Q: What is the target?

A: It is PurS from Candidatus Cloacimonadota, a subunit of phosphoribosylformylglycinamidine synthase, an enzyme of purine biosynthesis.

Q: The target sequence is: MLKAKIYVQLKANVLDPQGKAVTNSLHNLGYTDVIETRISKYIEMSFRNDNREKVSQEVEKICQDLLANPNTETYHYEIIAEE

The starting minibinder, 89 residues long, is: MNYEEQLKRLSKESLEKLEKLPPEHKEVAKQAAAIYLMGLEQFIELILIFKNGYKVVARDKNKKKKIIEILVFDAKSDTLLEKITLKLN

Computed backbone of the complex, before any changes:
């Protein structure tokens, strides 16, 4: 079986109020070199299929169709072997 | 700023990995690791943009084995510069 670890985050040009709040807190703690923070959403999916290319194509479609808003979000994923 | 207190949570081998990085990469990787460790329970993946042009991703790699991952990118080109795994004590 294969597992997809999927990360979805706002695009750099989109205001992220949660990320902005974290950046402000970091500045108060002395981390003034940090200018932007983004926090990823995380989704795990398990697949009965062992074909990495096929699973990657399915994950790509699911991200495009459901998990990420193409106007405001980006995504990346890692496909690993699940025992 | 004294982020070294947070970094004490890392294993000795992990601290040595950080110290071997090129100086600019080392500084942002250490800050990102310290920041991630301060908020470990709140984040699966944290993305930090630094004013010196680096993007650093800090994320859970294996929660059960207490392994985190730090990725350093050139923020403009999105080129991966460093990929390291760090283990907590």
């Amino acid at each position: 079986m294969l597992k997809a670890k999927i990360y979805v985050q706002l695009k750099a040009n989109v205001l992220d109020p949660q990320g902005k709040a974290v950046t402000n807190s970091l500045h108060n703690l002395g981390y003034t070199d940090v200018i932007e923070t983004r926090i990823s959403k995380y989704i795990e999916m398990s697949f009965r299929n062992d074909n990495r290319e096929k699973v990657s194509q399915e994950v790509e479609k699911i991200c495009q169709d459901l998990l990420a808003n193409p106007n405001t979000e980006t995504y990346h994923y890692e496909i690993i072997a699940e025992e | 700023m004294n982020y070294e207190e947070q970094l004490k949570r890392l294993s000795k081998e992990s601290l040595e990995k950080l110290e071997k990085l090129p100086p600019e990469h080392k500084e942002v990787a250490k800050q990102a690791a310290a920041i991630y460790l301060m908020g470990l329970e709140q984040f699966i993946e944290l993305i930090l943009i630094f004013k010196n042009g680096y993007k650093v991703v800090a994320r859970d790699k294996n929660k059960k084995k207490k392994i985190i991952e730090i990725l350093v990118f050139d923020a403009k080109s999105d080129t991966l510069l460093e990929k390291i795994t760090l283990k907590l004590n």

Where do they meet?

A: The site centres on a target strand and adjoining loops, from about Tyr31 to Tyr42, with a helix and neighbouring strands on either side. The binder's first strand pairs with this stretch through backbone hydrogen bonds, and its third helix lies near the target's helix. Nothing here is measured in a lab: the structures and the effect of each mutation all come from computation.

Q: Taking the starting design as the incumbent, the best so far, what does K51Q do, just past the binder's first strand?

A: The predicted effect is neutral. Binder Lys51 forms a salt bridge and a backbone hydrogen bond with target Asp33. Glutamine keeps the backbone bond and replaces the salt bridge with another hydrogen bond, so a positive charge seems dispensable. The incumbent stays.

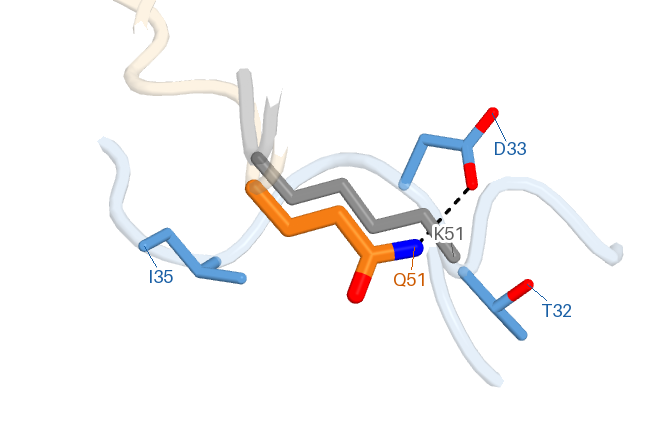
K51Q near target Thr32, Asp33 and Ile35, with the old side chain gray, the new one orange and target residues blue. Dashes in these pictures mark polar contacts in a single prediction; the text follows the consensus of the predictions, so the two can differ.

Q: What about I47Y, in the middle of that strand?

A: This variant is predicted to bind far more weakly. Binder Ile47 rests against target Gln9 and Arg38 and pairs with the Arg38 backbone. Tyrosine yields no reliable model of the complex, perhaps because its ring fits poorly where a compact, branched side chain sits.

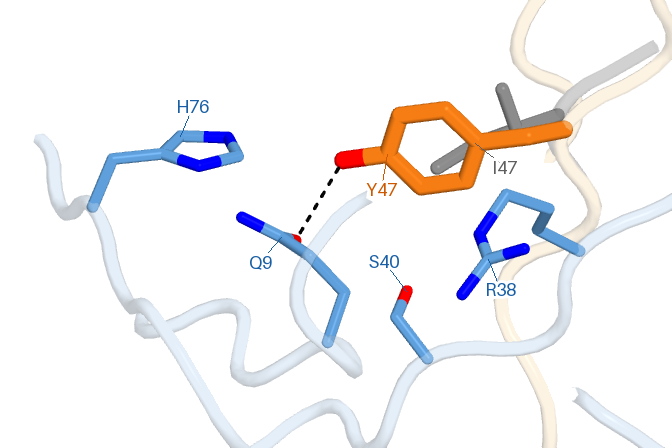
I47Y with target Gln9, Arg38, Ser40 and His76.

Q: And L48Q, one position along?

A: The predicted effect is strongly negative. Binder Leu48 lies against target Thr37, whereas the glutamine variant cannot be placed with confidence. A polar amide may be costly in a spot suited to nonpolar packing.

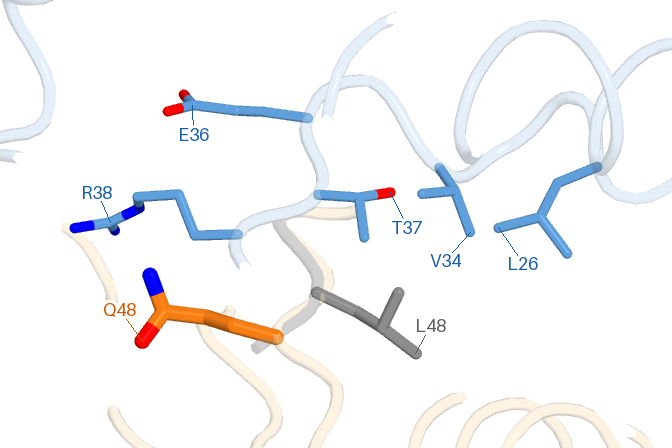
L48Q laid onto the earlier design's pose, with target Leu26, Val34, Glu36, Thr37 and Arg38.

Q: How does F50I fare, at the strand's end?

A: Predicted binding is much weaker. Binder Phe50 covers target Asp33 and Val34, and with isoleucine the binding arrangement becomes uncertain. Both residues are hydrophobic, so the ring's size or flat shape probably matters.

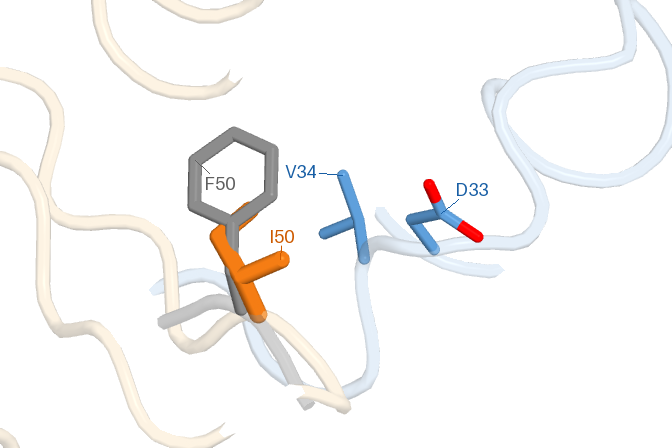
F50I with target Asp33 and Val34.

Q: What happens with Q31L, in the binder's third helix?

A: Predicted binding is about the same. Binder Gln31 only grazes target Tyr31 and Asp33, while leucine settles against Tyr31. However, binder Tyr3 loses that tyrosine, binder Met38 loses target Leu29, and binder Glu27 nears the similarly charged Asp33. These changes may cancel, and the mutation is not kept.

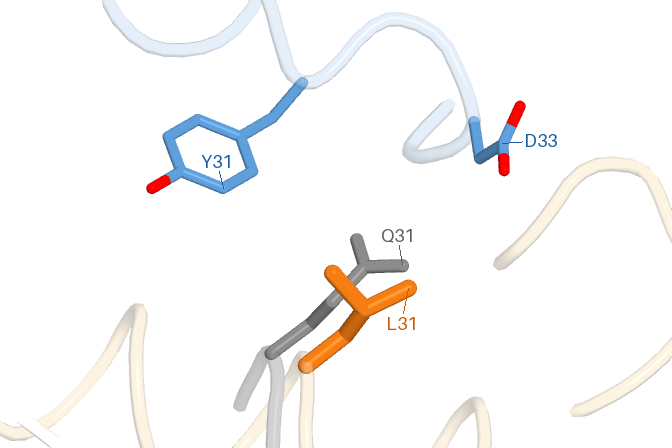
Q31L with target Tyr31 and Asp33.

Q: What does I47E do in the first strand?

A: It has a large negative predicted effect. Glutamate keeps the backbone bond and packing with target Arg38 but loses isoleucine's contact with target Gln9. No salt bridge to the arginine appears, so the charge seems to offer little in return for the lost hydrophobic, strand-favoring side chain.

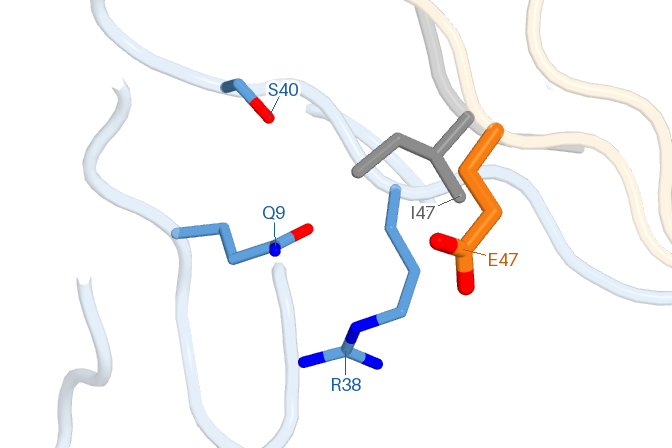
I47E with target Gln9, Arg38 and Ser40.

Q: And I47H?

A: The design is again predicted to bind far more weakly. Isoleucine's fit against target Gln9 and Arg38 gives way to a complex too uncertain to interpret. Taken together, tyrosine, glutamate and histidine suggest that this position needs aliphatic chemistry and a branched shape.

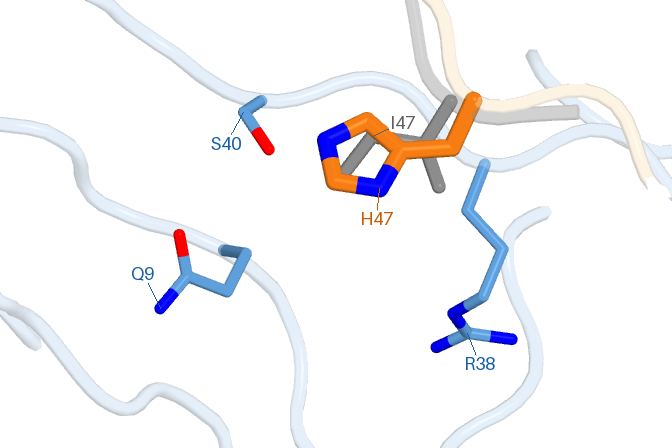
I47H with target Gln9, Arg38 and Ser40.

Q: What about I35R, in the third helix?

A: The predicted effect is sharply negative. Binder Ile35 nestles against target Leu26 and Tyr31, and no dependable pose emerges with arginine. A long, charged side chain is probably hard to accommodate on that hydrophobic patch.

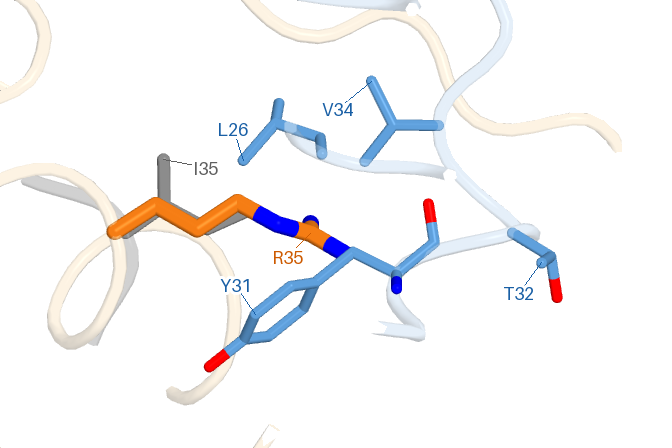
I35R laid onto the earlier design's pose, with target Leu26, Tyr31, Thr32 and Val34.

Q: How does L46Q, in the first strand, compare?

A: It is predicted to bind more weakly. Binder Leu46 sits against target Thr37, but glutamine loses that contact and merely brushes target Arg38 and Ile39. The polar side chain seems to provide no substitute for nonpolar packing.

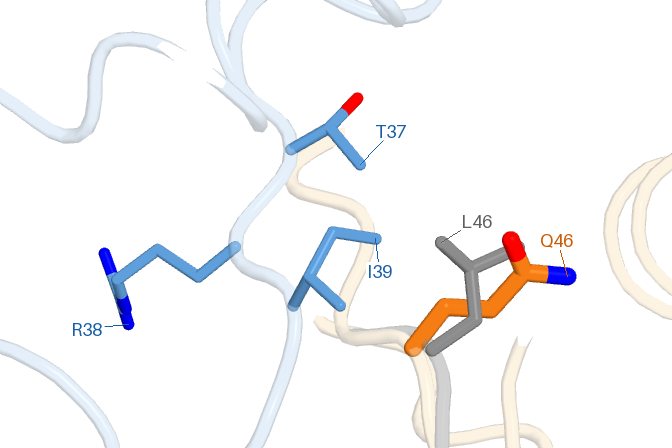
L46Q with target Thr37, Arg38 and Ile39.

Q: What of F43R, in the loop before that strand?

A: There is little predicted change. Binder Phe43 touches target Ile39, whereas arginine lies against target Tyr42. Binder Ile44 switches the opposite way, from Tyr42 to Ile39, so the loop appears able to rearrange and cover both. Binder Gln31 also gains contact with target Tyr31, and binder Ile47 loses target Gln9. The incumbent stands.

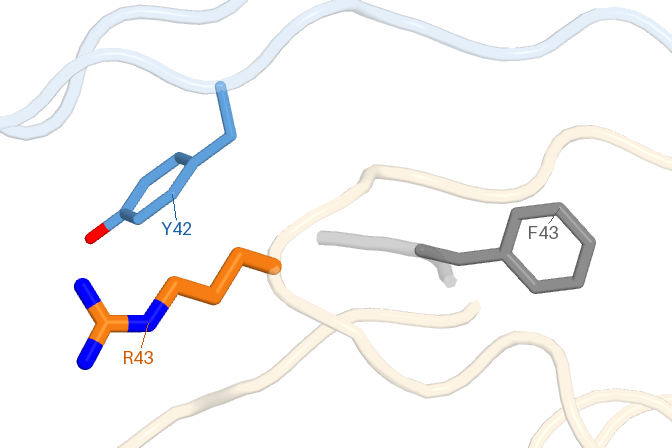
F43R with target Tyr42, the old binder laid onto the new pose.

Q: What does K51E do, just past the strand?

A: Predicted binding falls steeply. The backbone bond to target Asp33 survives and a contact with target Ile35 appears, but the salt bridge gives way to adjacent negative charges. Since neutral glutamine is tolerated here, repulsion is a likelier cause than the missing salt bridge.

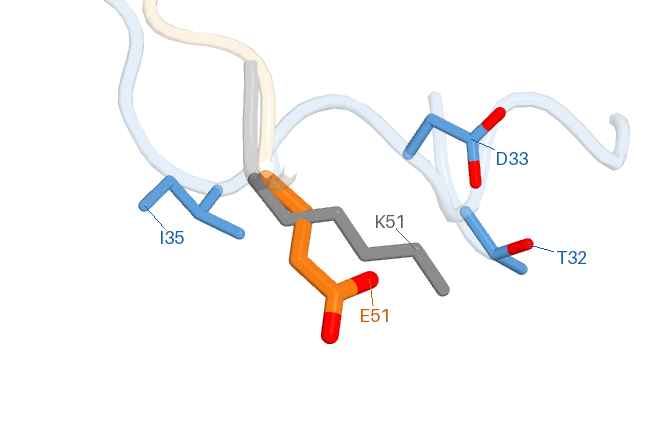
K51E with target Thr32, Asp33 and Ile35.

Q: And I44P, at the entrance to the strand?

A: The predicted effect is positive, and this variant becomes the incumbent. Proline lies against target Tyr42 just as isoleucine does, so the contacts do not explain the gain. Its ring restricts the backbone and may hold the loop in a shape ready for strand pairing.

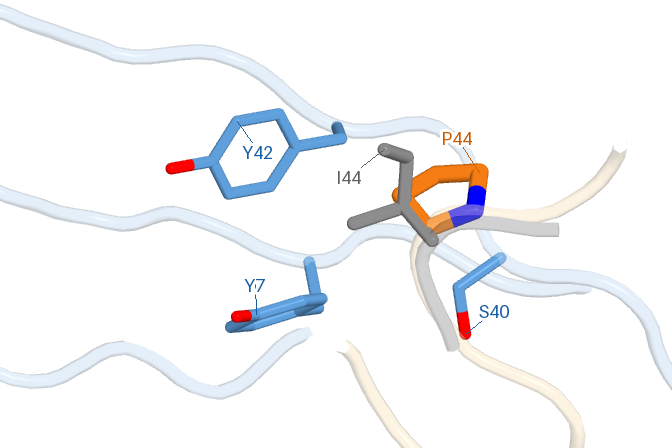
I44P with target Tyr7, Ser40 and Tyr42.

Q: With Pro44 in place, what does Q6L do in the first helix?

A: It leaves predicted binding about level. Binder Gln6 has no lasting target contact, and leucine only skims target Tyr31. Elsewhere, binder Glu27 approaches target Asp33, binder Arg59 loses target Tyr7 and its salt bridge to target Glu78, and binder Glu69 moves away from that same negative charge. The position seems peripheral, and Gln6 stays.

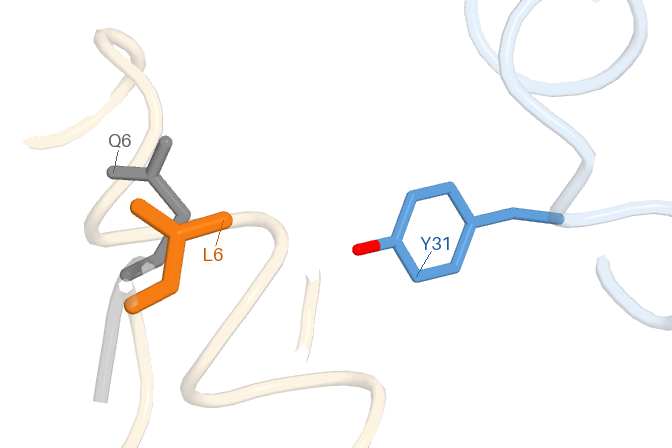
Q6L with target Tyr31.

Q: What about A32G, in the third helix?

A: The predicted effect is negligible. Neither residue makes a persistent target contact, and the same contacts of binder Arg59 and Glu69 disappear as with Q6L. Glycine tends to destabilize helices, but no cost is evident here. The incumbent keeps Ala32.

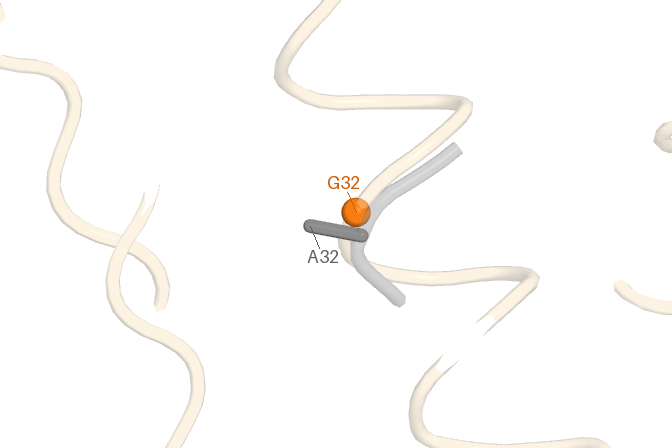
A32G, with no target residue close enough to be drawn.

Q: How does L46V fare in the first strand?

A: It is predicted to bind more tightly, and joins Pro44 in the new incumbent. Valine rests on target Ile39, where leucine contacts target Thr37. Unlike glutamine it is nonpolar, and its branching next to the backbone favors strands, which may explain the gain.

Other contacts shift too. Binder Gln31 hydrogen-bonds to target Asp33, binder Leu40 reaches target Val22, and binder Arg59 trades target Tyr7 and Glu78 for a hydrogen bond to target His76. Binder Glu69 also moves away from Glu78. The benefit may therefore extend beyond valine's own contact.

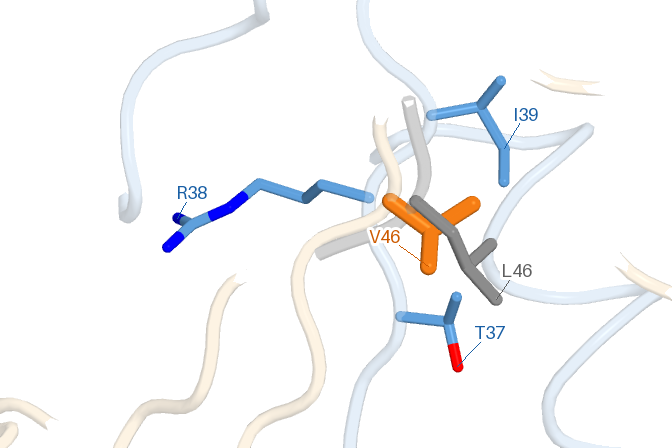
L46V with target Thr37, Arg38 and Ile39.

Q: What does L40Y do, in the loop after the third helix?

A: The predicted effect is negative, so Leu40 stays. Both side chains touch target Val22. With tyrosine, binder Tyr3 gains contact with target Tyr31, but binder Gln31 loses its hydrogen bond to target Asp33. The bulkier ring may nudge the binder out of its preferred position.

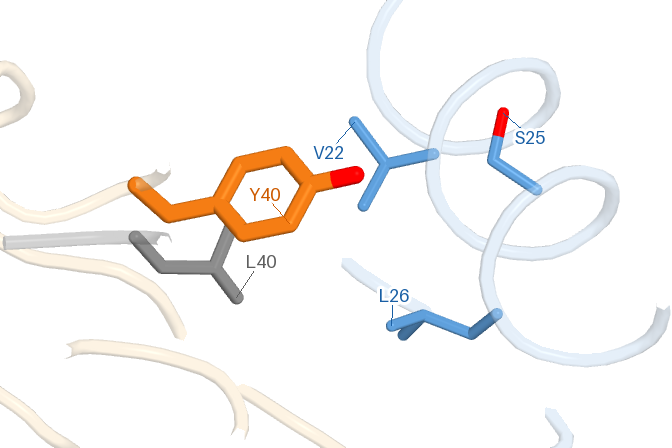
L40Y with target Val22, Ser25 and Leu26.

Q: And F43Y, in the same loop?

A: Predicted binding is essentially unchanged. In the incumbent, Phe43 lies against target Gln18 and Ile39. Tyrosine keeps both contacts and adds a hydrogen bond to Gln18, while binder Met1 meets target Tyr31. The new bond may simply replace bonds to water, and the mutation is not carried forward.

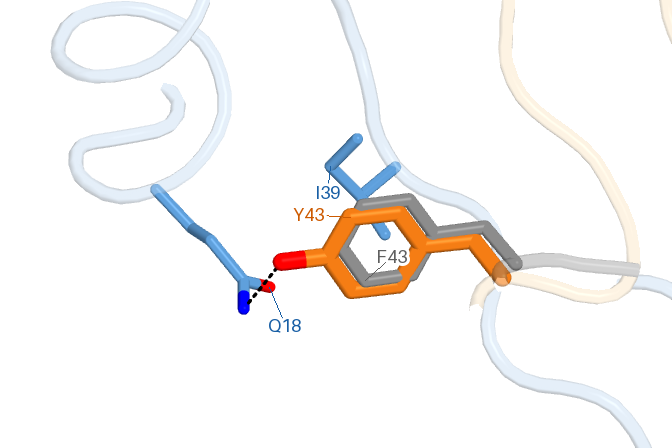
F43Y with target Gln18 and Ile39.

Q: Which design is best overall?

A: It is I44P/L46V, which has a confidently modelled interface and is predicted to bind more tightly than the starting design.

Its sequence is: MNYEEQLKRLSKESLEKLEKLPPEHKEVAKQAAAIYLMGLEQFPEVILIFKNGYKVVARDKNKKKKIIEILVFDAKSDTLLEKITLKLN

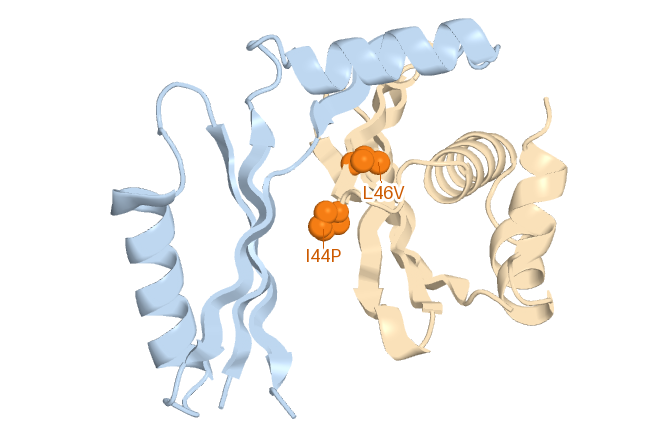
The final complex, with the target pale blue, the binder pale orange and the side chains that differ from the start as orange spheres.

Q: What does this target want from a binder?

A: The predictions favor a strand paired with the target backbone from Asp33 to Ser40, carrying well-fitted hydrophobic side chains. On the binder, that means Val46 against target Ile39, Ile47 against Gln9 and Arg38, Leu48 against Val34 and Thr37, and aromatic Phe50 over Asp33 and Val34. Binder Glu45 and Ile49 also take part in the pairing, though their side chains are untested.

Around that strand, the predictions favor binder Pro44 beside target Tyr42, hydrophobic Ile35 against target Leu26, and Leu40 against target Val22. Binder position 51 can be positive or neutral and polar, while positions 6, 31, 32 and 43 tolerate the substitutions tried without gaining from them.

The changes to avoid on the binder, by these predictions, are a negative charge at 51 facing target Asp33, glutamine at 46 or 48, a ring or an acid at 47, arginine at 35, tyrosine at 40, and giving up the ring at 50.